A cysteine sat in a loop just past a beta strand of the target, an Actinomycetota protein of the gamma-glutamyl-gamma-aminobutyrate hydrolase family, and a 66-residue minibinder was modelled along that strand. All structures and outcomes here came from prediction, with nothing measured at the bench.

Target sequence: MDAFEITAVRAALDLDLPILAICRGHQVLNVALGGTLIQHLDTTDDHRDTMHTVQMVSGSLAALAMGTHEPFVHSFHHQAIEKLANDLAVVGTHHDGTIEAVQHVSKHWVIGVQWHPEDTAADDASQQGLFDALIQHVR

Starting binder: MSKKLIRAIRRAARKMKKKAEEKGEDPSYIGLIVIIDKKGNVFIIDDDENDEEEREEFFKELDKYR

Backbone model:
Amino acid sequence: MDAFEITAVRAALDLDLPILAICRGHQVLNVALGGTLIQHLDTTDDHRDTMHTVQMVSGSLAALAMGTHEPFVHSFHHQAIEKLANDLAVVGTHHDGTIEAVQHVSKHWVIGVQWHPEDTAADDASQQGLFDALIQHVR
Amino acid sequence: MSKKLIRAIRRAARKMKKKAEEKGEDPSYIGLIVIIDKKGNVFIIDDDENDEEEREEFFKELDKYR
Repeated sequence: MDAFEITAVRAALDLDLPILAICRGHQVLNVALGGTLIQHLDTTDDHRDTMHTVQMVSGSLAALAMGTHEPFVHSFHHQAIEKLANDLAVVGTHHDGTIEAVQHVSKHWVIGVQWHPEDTAADDASQQGLFDALIQHVR
Repeated sequence: MSKKLIRAIRRAARKMKKKAEEKGEDPSYIGLIVIIDKKGNVFIIDDDENDEEEREEFFKELDKYR
């Protein structure tokens, strides 16, 4: 985990800027706020270059941005959040218990997602919605 | 428009995956942090993609809002 990414996230959080943290970035967001990672998932095949659903919390920033609480996502990772930072809340999970989406509990728009919304956004309005919402929350 | 942002993010992600493969590294370590400042400037943050000038530019821009 490089100091630049952690420092950049902390600086943006201090200014309450909109943040979308994607895949390893989602993990960096958690570590920057004091959380930990699973270094290698036992269920890596279920998360490596595959599509799966995520169970989202209704009313979460991500669910509102995506317009669904059960998005179908492209997953390509082998690490995941182990201990969630206190200032983050889980807002999306895989049925195997993997934390798939988080949001900051007090900042206006700070979201982490464990999948790759950029991979399918051209053909999936729900994935595109994350990027639209990010732009729309510039203050 | 989000389409321009999505294309930039996809381009950055493909570049990261290609670099990982060329080095014999597992591309499943790839990820990005997207930050937008109060003026609407978009920053795509990654340790491998941001050179020293880009890193300095990021902090210089954010210092304007402190």

Beside that cysteine, target C23, the binder's first strand paired backbone to backbone through L32, V34 and I36 with target I22, L20 and P18. The binder's preceding loop reached target F76 to Q79. Its first helix lay against target E118 and F131, and its second along the target helix running from F4 to L15.

Trial 1, Y29K/I45R, was computed to be strongly unfavorable. Binder Y29 had hydrogen-bonded to target R24 and H78, while I45, on the second strand, had rested against target F4 and E5. The variant could not be placed reliably, so neither new positive charge could be singled out.

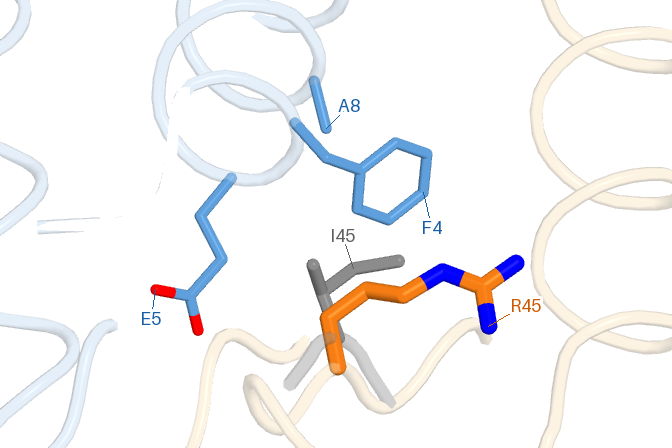
Binder swap I45R beside target F4, E5 and A8, with the old side chain gray, the new one orange and target residues blue. These views use one predicted model apiece and draw its polar contacts as dashes; the discussion ignores those that don't recur across predictions.

Trial 2, R55L/F59W/R66E, was computed to be unfavorable. On the second helix, L55 still met target F4, but W59 traded target F4 and A8 for A11, perhaps because the larger ring fitted poorly. Terminal E66 held no steady contact.

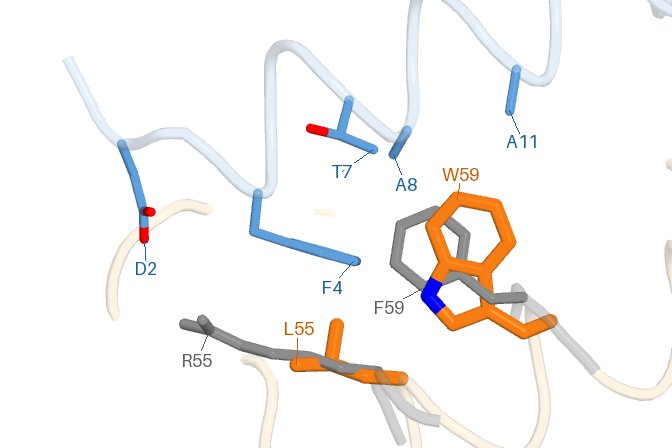
F59W and R55L beside target F4, T7, A8 and A11.

In trial 3, F58W/L62I was also predicted to be unfavorable. W58 added contacts with target F4 and A12, but I62 let go of target A11 and L17, and binder F59 lost target A8. Extra bulk or altered branching may have unsettled the second helix.

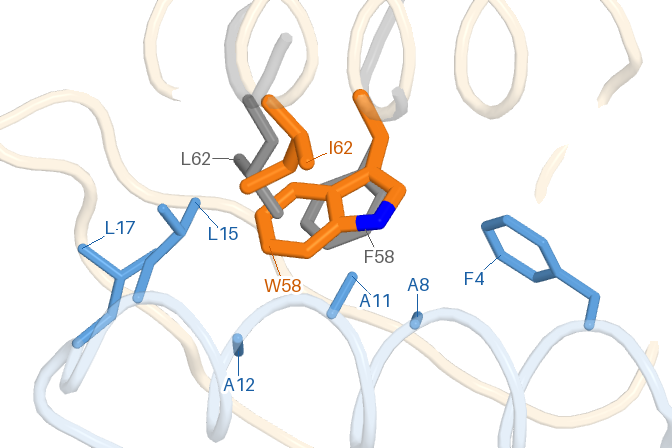
L62I and F58W with target F4, A8, A11, A12, L15 and L17.

For trial 4, I36F/D37F/D46I, the computed effect was strongly unfavorable. Both new rings on the first strand found packing, and position 36 kept its backbone bond. However, I46 gave up a salt bridge to target R24, and binder K38 left target L17 and R139, possibly through crowding at the strand's end.

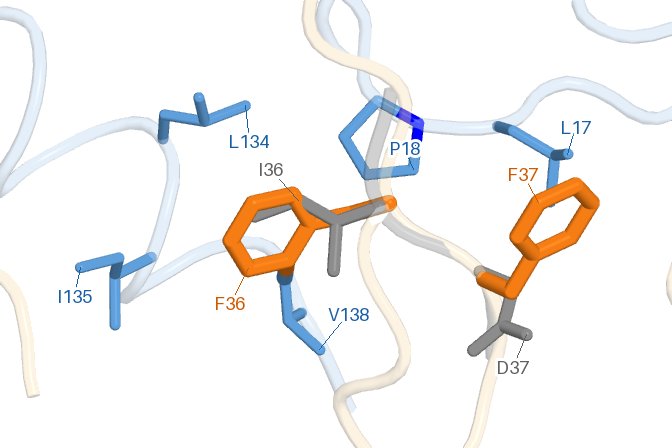
I36F and D37F among target L17, P18, L134, I135 and V138.

Trial 5, K38P/G40D/D47L, was predicted to be unfavorable. P38 kept target L17 but lost R139, and D40 set a charge against nonpolar target V138. Loop residue L47 could not reproduce aspartate's hydrogen bonds to the target backbone at D2 and E5. Any of these might have contributed.

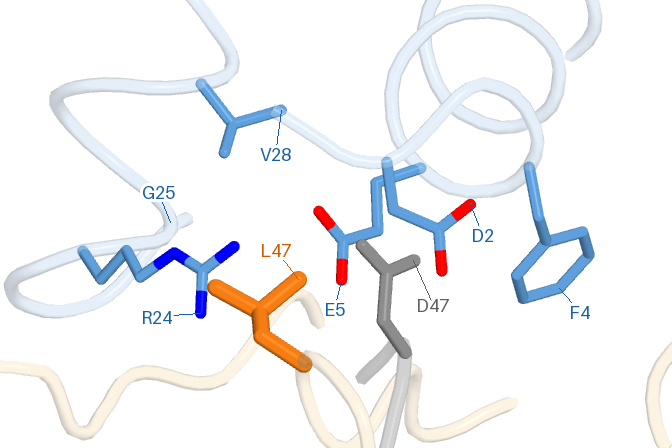
D47L near target D2, E5 and R24.

Trial 6 brought R10M/K38N/F59L, computed to be unfavorable. M10 lost arginine's hydrogen bonds to the backbone of target E118 and D119, N38 only grazed its neighbors, and L59 kept target F4 but lost T7 and A8. All three swaps thinned their contacts.

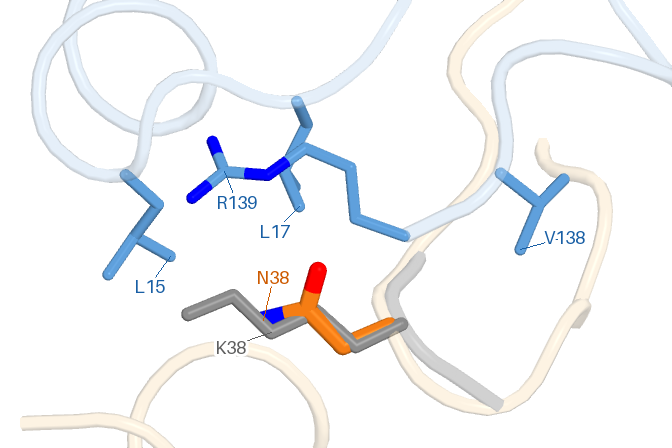
K38N near target L17, V138 and R139.

Trial 7, A13M/D46S, was computed to be favorable and became the working design. Methionine reached from the first helix to target I22, H116 and E118, where alanine had only brushed E118. S46 removed a negative charge near target E5 and surrendered its salt bridge to target R24, though binder D47 now made one. Added packing, reduced repulsion or both could explain the gain.

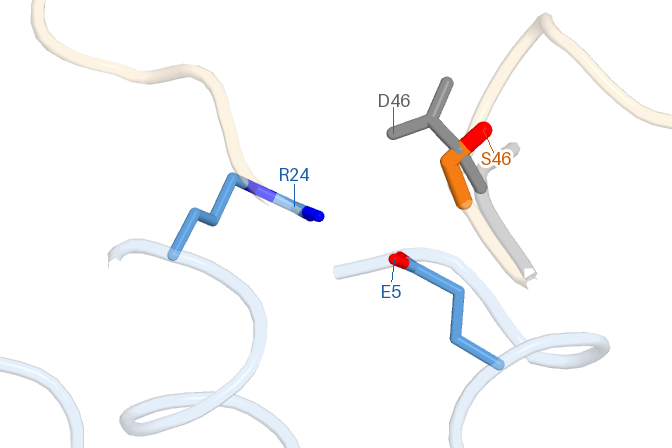
D46S beside target E5 and R24.

Trial 8, I6V/K17R, was computed to be neutral and was set aside. On the first helix, V6 added target E118 to its contacts and R17 formed a salt bridge with target D119, with no evident net benefit.

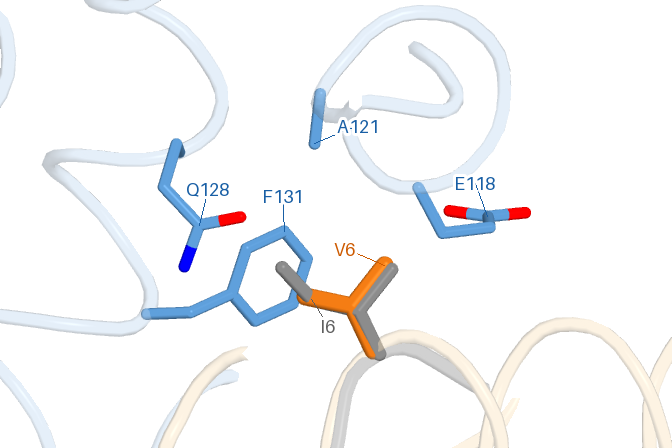
I6V with target E118, A121, Q128 and F131.

In trial 9, I9V/S28N/D47S left the prediction about level and was not kept. V9 lost target I22 and F131, N28 lost a hydrogen bond to target H78, and S47 lost the salt bridge to target R24. New packing elsewhere, such as binder L5 against target F131, may have compensated.

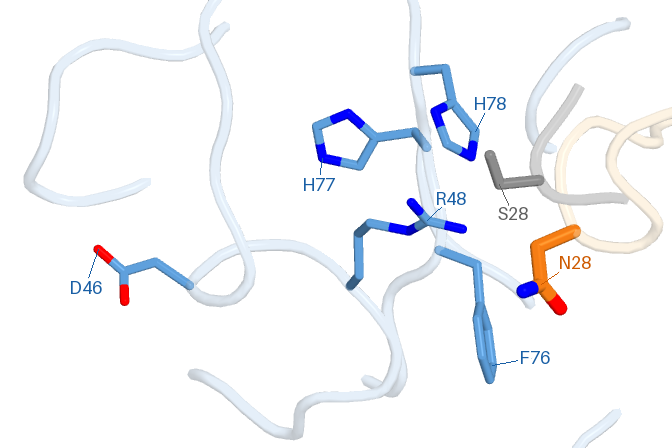
S28N beside target R48, F76, H77 and H78.

Trial 10, I30L/I36V, was likewise neutral and dropped. L30 lost a backbone hydrogen bond to target R24. The shorter V36 no longer reached target I135 but still paired with target P18, which suggested some tolerance for a smaller side chain there.

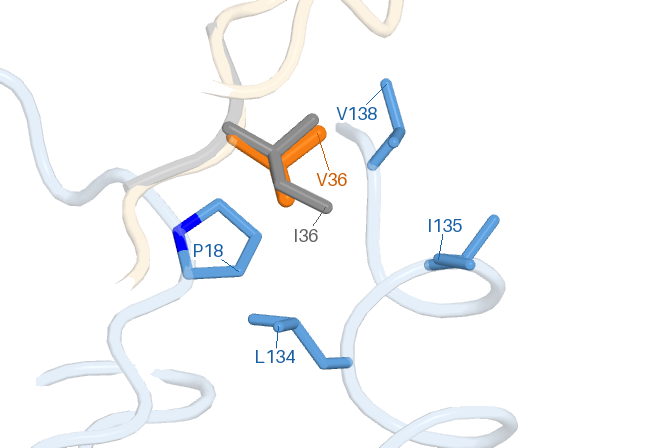
I36V with target P18, L134, I135 and V138.

For trial 11, I9V/K38P, the computed effect was favorable, and both swaps entered the working design. V9 touched only target E118, while binder L5 and I6 gained target F131 and Q128, respectively. P38 kept lysine's contacts with target L17 and R139 and may have stiffened its loop. Each swap had appeared earlier in a set that brought no gain, so the accompanying swaps seemed to matter.

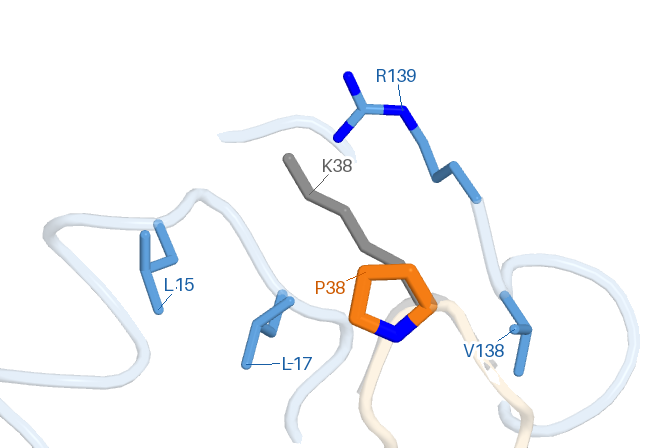
K38P beside target L15, L17, V138 and R139.

Trial 12, V9Y/V34I/S46K, made little computed difference, and the working design stood. Y9 reached target I22 while binder M13 lost it, perhaps a mere exchange of packing. I34 added target F131, and K46 scarcely met the nearby target acids D2 and E5.

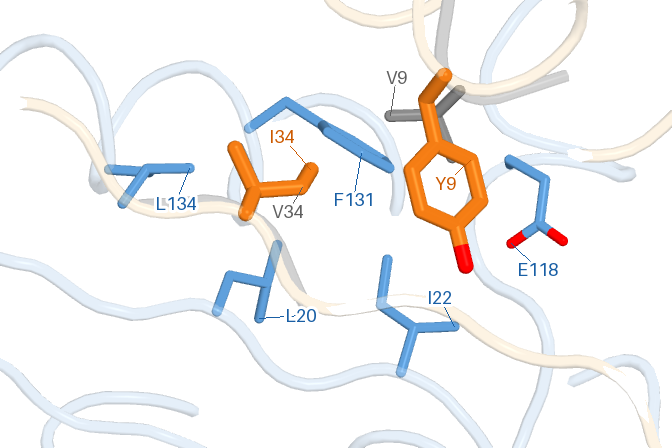
V34I and V9Y among target L20, I22, E118, F131 and L134.

Trial 13, Y29D/I33T/D47S, was computed to be favorable and was carried forward. D29 hydrogen-bonded to target Q27 and H78 and to the backbone of H78 and Q79, while its own backbone paired with target F76. A compact carboxylate accepts hydrogen bonds well and plausibly suited this polar loop. T33 kept only target A21 among isoleucine's partners, and S47 shed both a like charge near target E5 and the bridge to R24. No trial separated the three contributions.

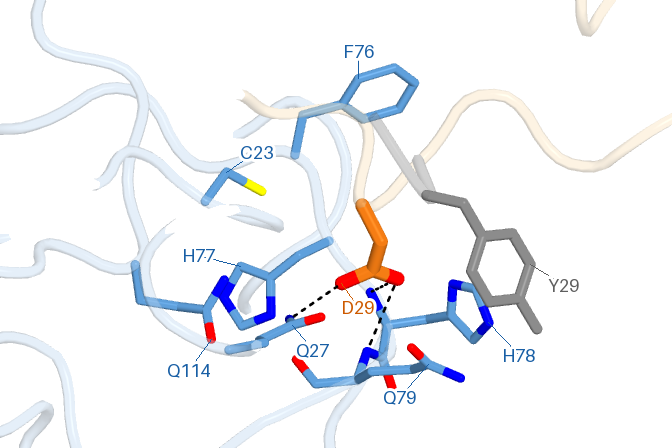
Y29D with target Q27, F76, H77, H78 and Q79.

In trial 14, R10K/V34I was computed to be neutral and was not adopted. Lysine lay against target E118 as arginine had, and I34 again reached target F131 without an overall gain.

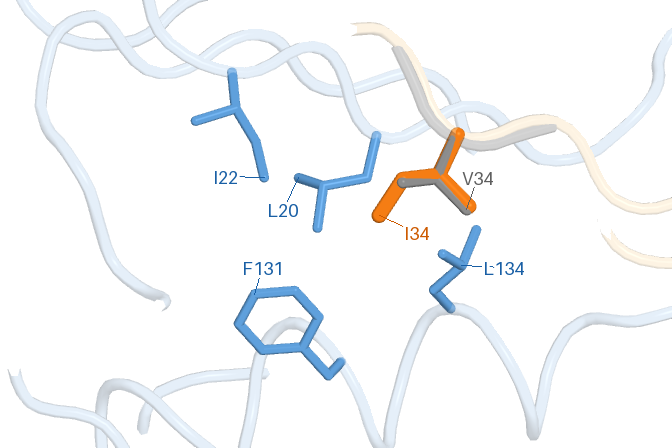
V34I beside target L20, I22, F131 and L134.

Trial 15, R10Y/D37I, was predicted to be unfavorable. Y10 added target D119 and I37 only skimmed target L17, which explained little. The cost may have lain elsewhere, since binder I36, L62 and Y65 lost target I135, L17 and L15, respectively.

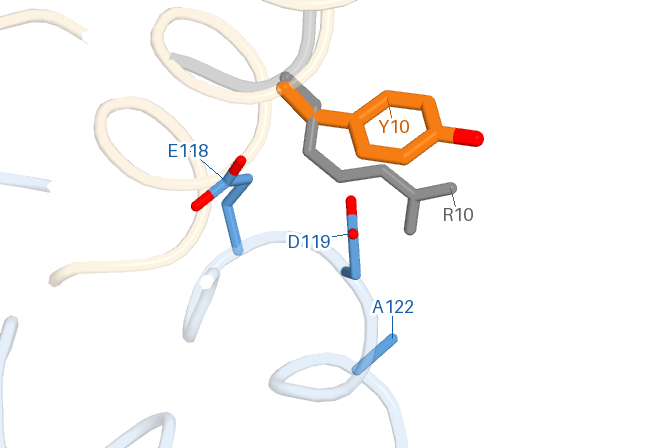
R10Y near target E118, D119 and A122.

Trial 16 brought P38A/F59E, computed to be unfavorable. A38 hardly reached target L17, and E59 lost nearly all of phenylalanine's packing against target F4, T7, A8 and A11. A charge probably suited that largely nonpolar patch poorly.

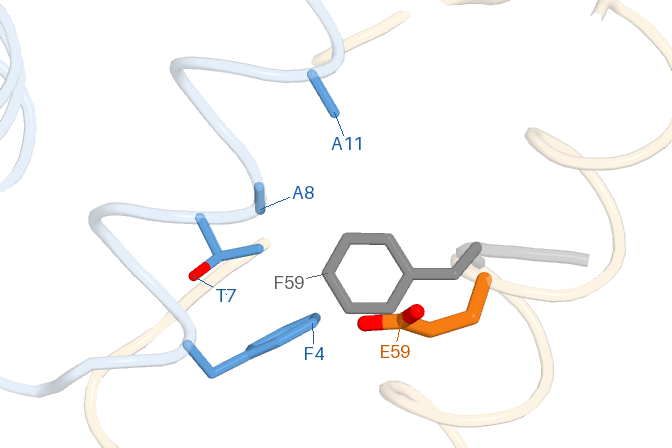
F59E facing target F4, T7, A8 and A11.

For trial 17, I6V/F58S, the computed effect was unfavorable. S58 lost target A8, and binder L62 came away from target A11 and L17. Because I6V had been part of a neutral pair, removing the ring was the likelier cause.

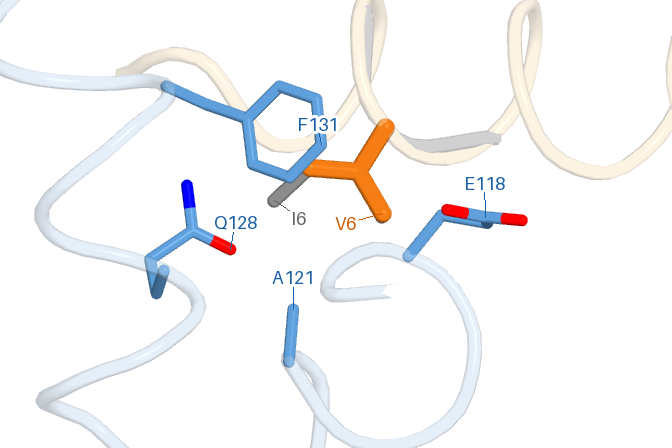
I6V beside target E118, A121, Q128 and F131.

The best design overall came from trial 13. It carried I9V/A13M/Y29D/I33T/K38P/D46S/D47S and was computed to be far more favorable than the start, with a confidently predicted interface.

Final binder: MSKKLIRAVRRAMRKMKKKAEEKGEDPSDIGLTVIIDPKGNVFIISSDENDEEEREEFFKELDKYR

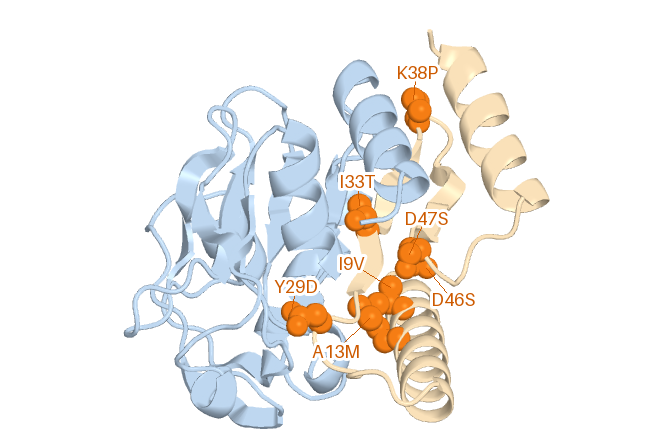
The final complex, with the target pale blue, the binder pale orange and side chains that differ from the start as orange spheres.

For this target, the predictions favored a binder strand paired through L32, V34 and I36, with proline at 38 against target L17. They favored a long nonpolar side chain at binder position 13 reaching target I22, a short hydrogen-bond acceptor at 29 for the target loop around H78, and small neutral residues at 46 and 47 near target D2 and E5. Binder F58, F59 and L62 covered the nonpolar face of the target's N-terminal helix, and every trial that altered one was unfavorable. Other things to avoid were paired aromatic rings at binder 36 and 37 and paired positive charges at 29 and 45. Because swaps always came in groups, each preference remained an inference.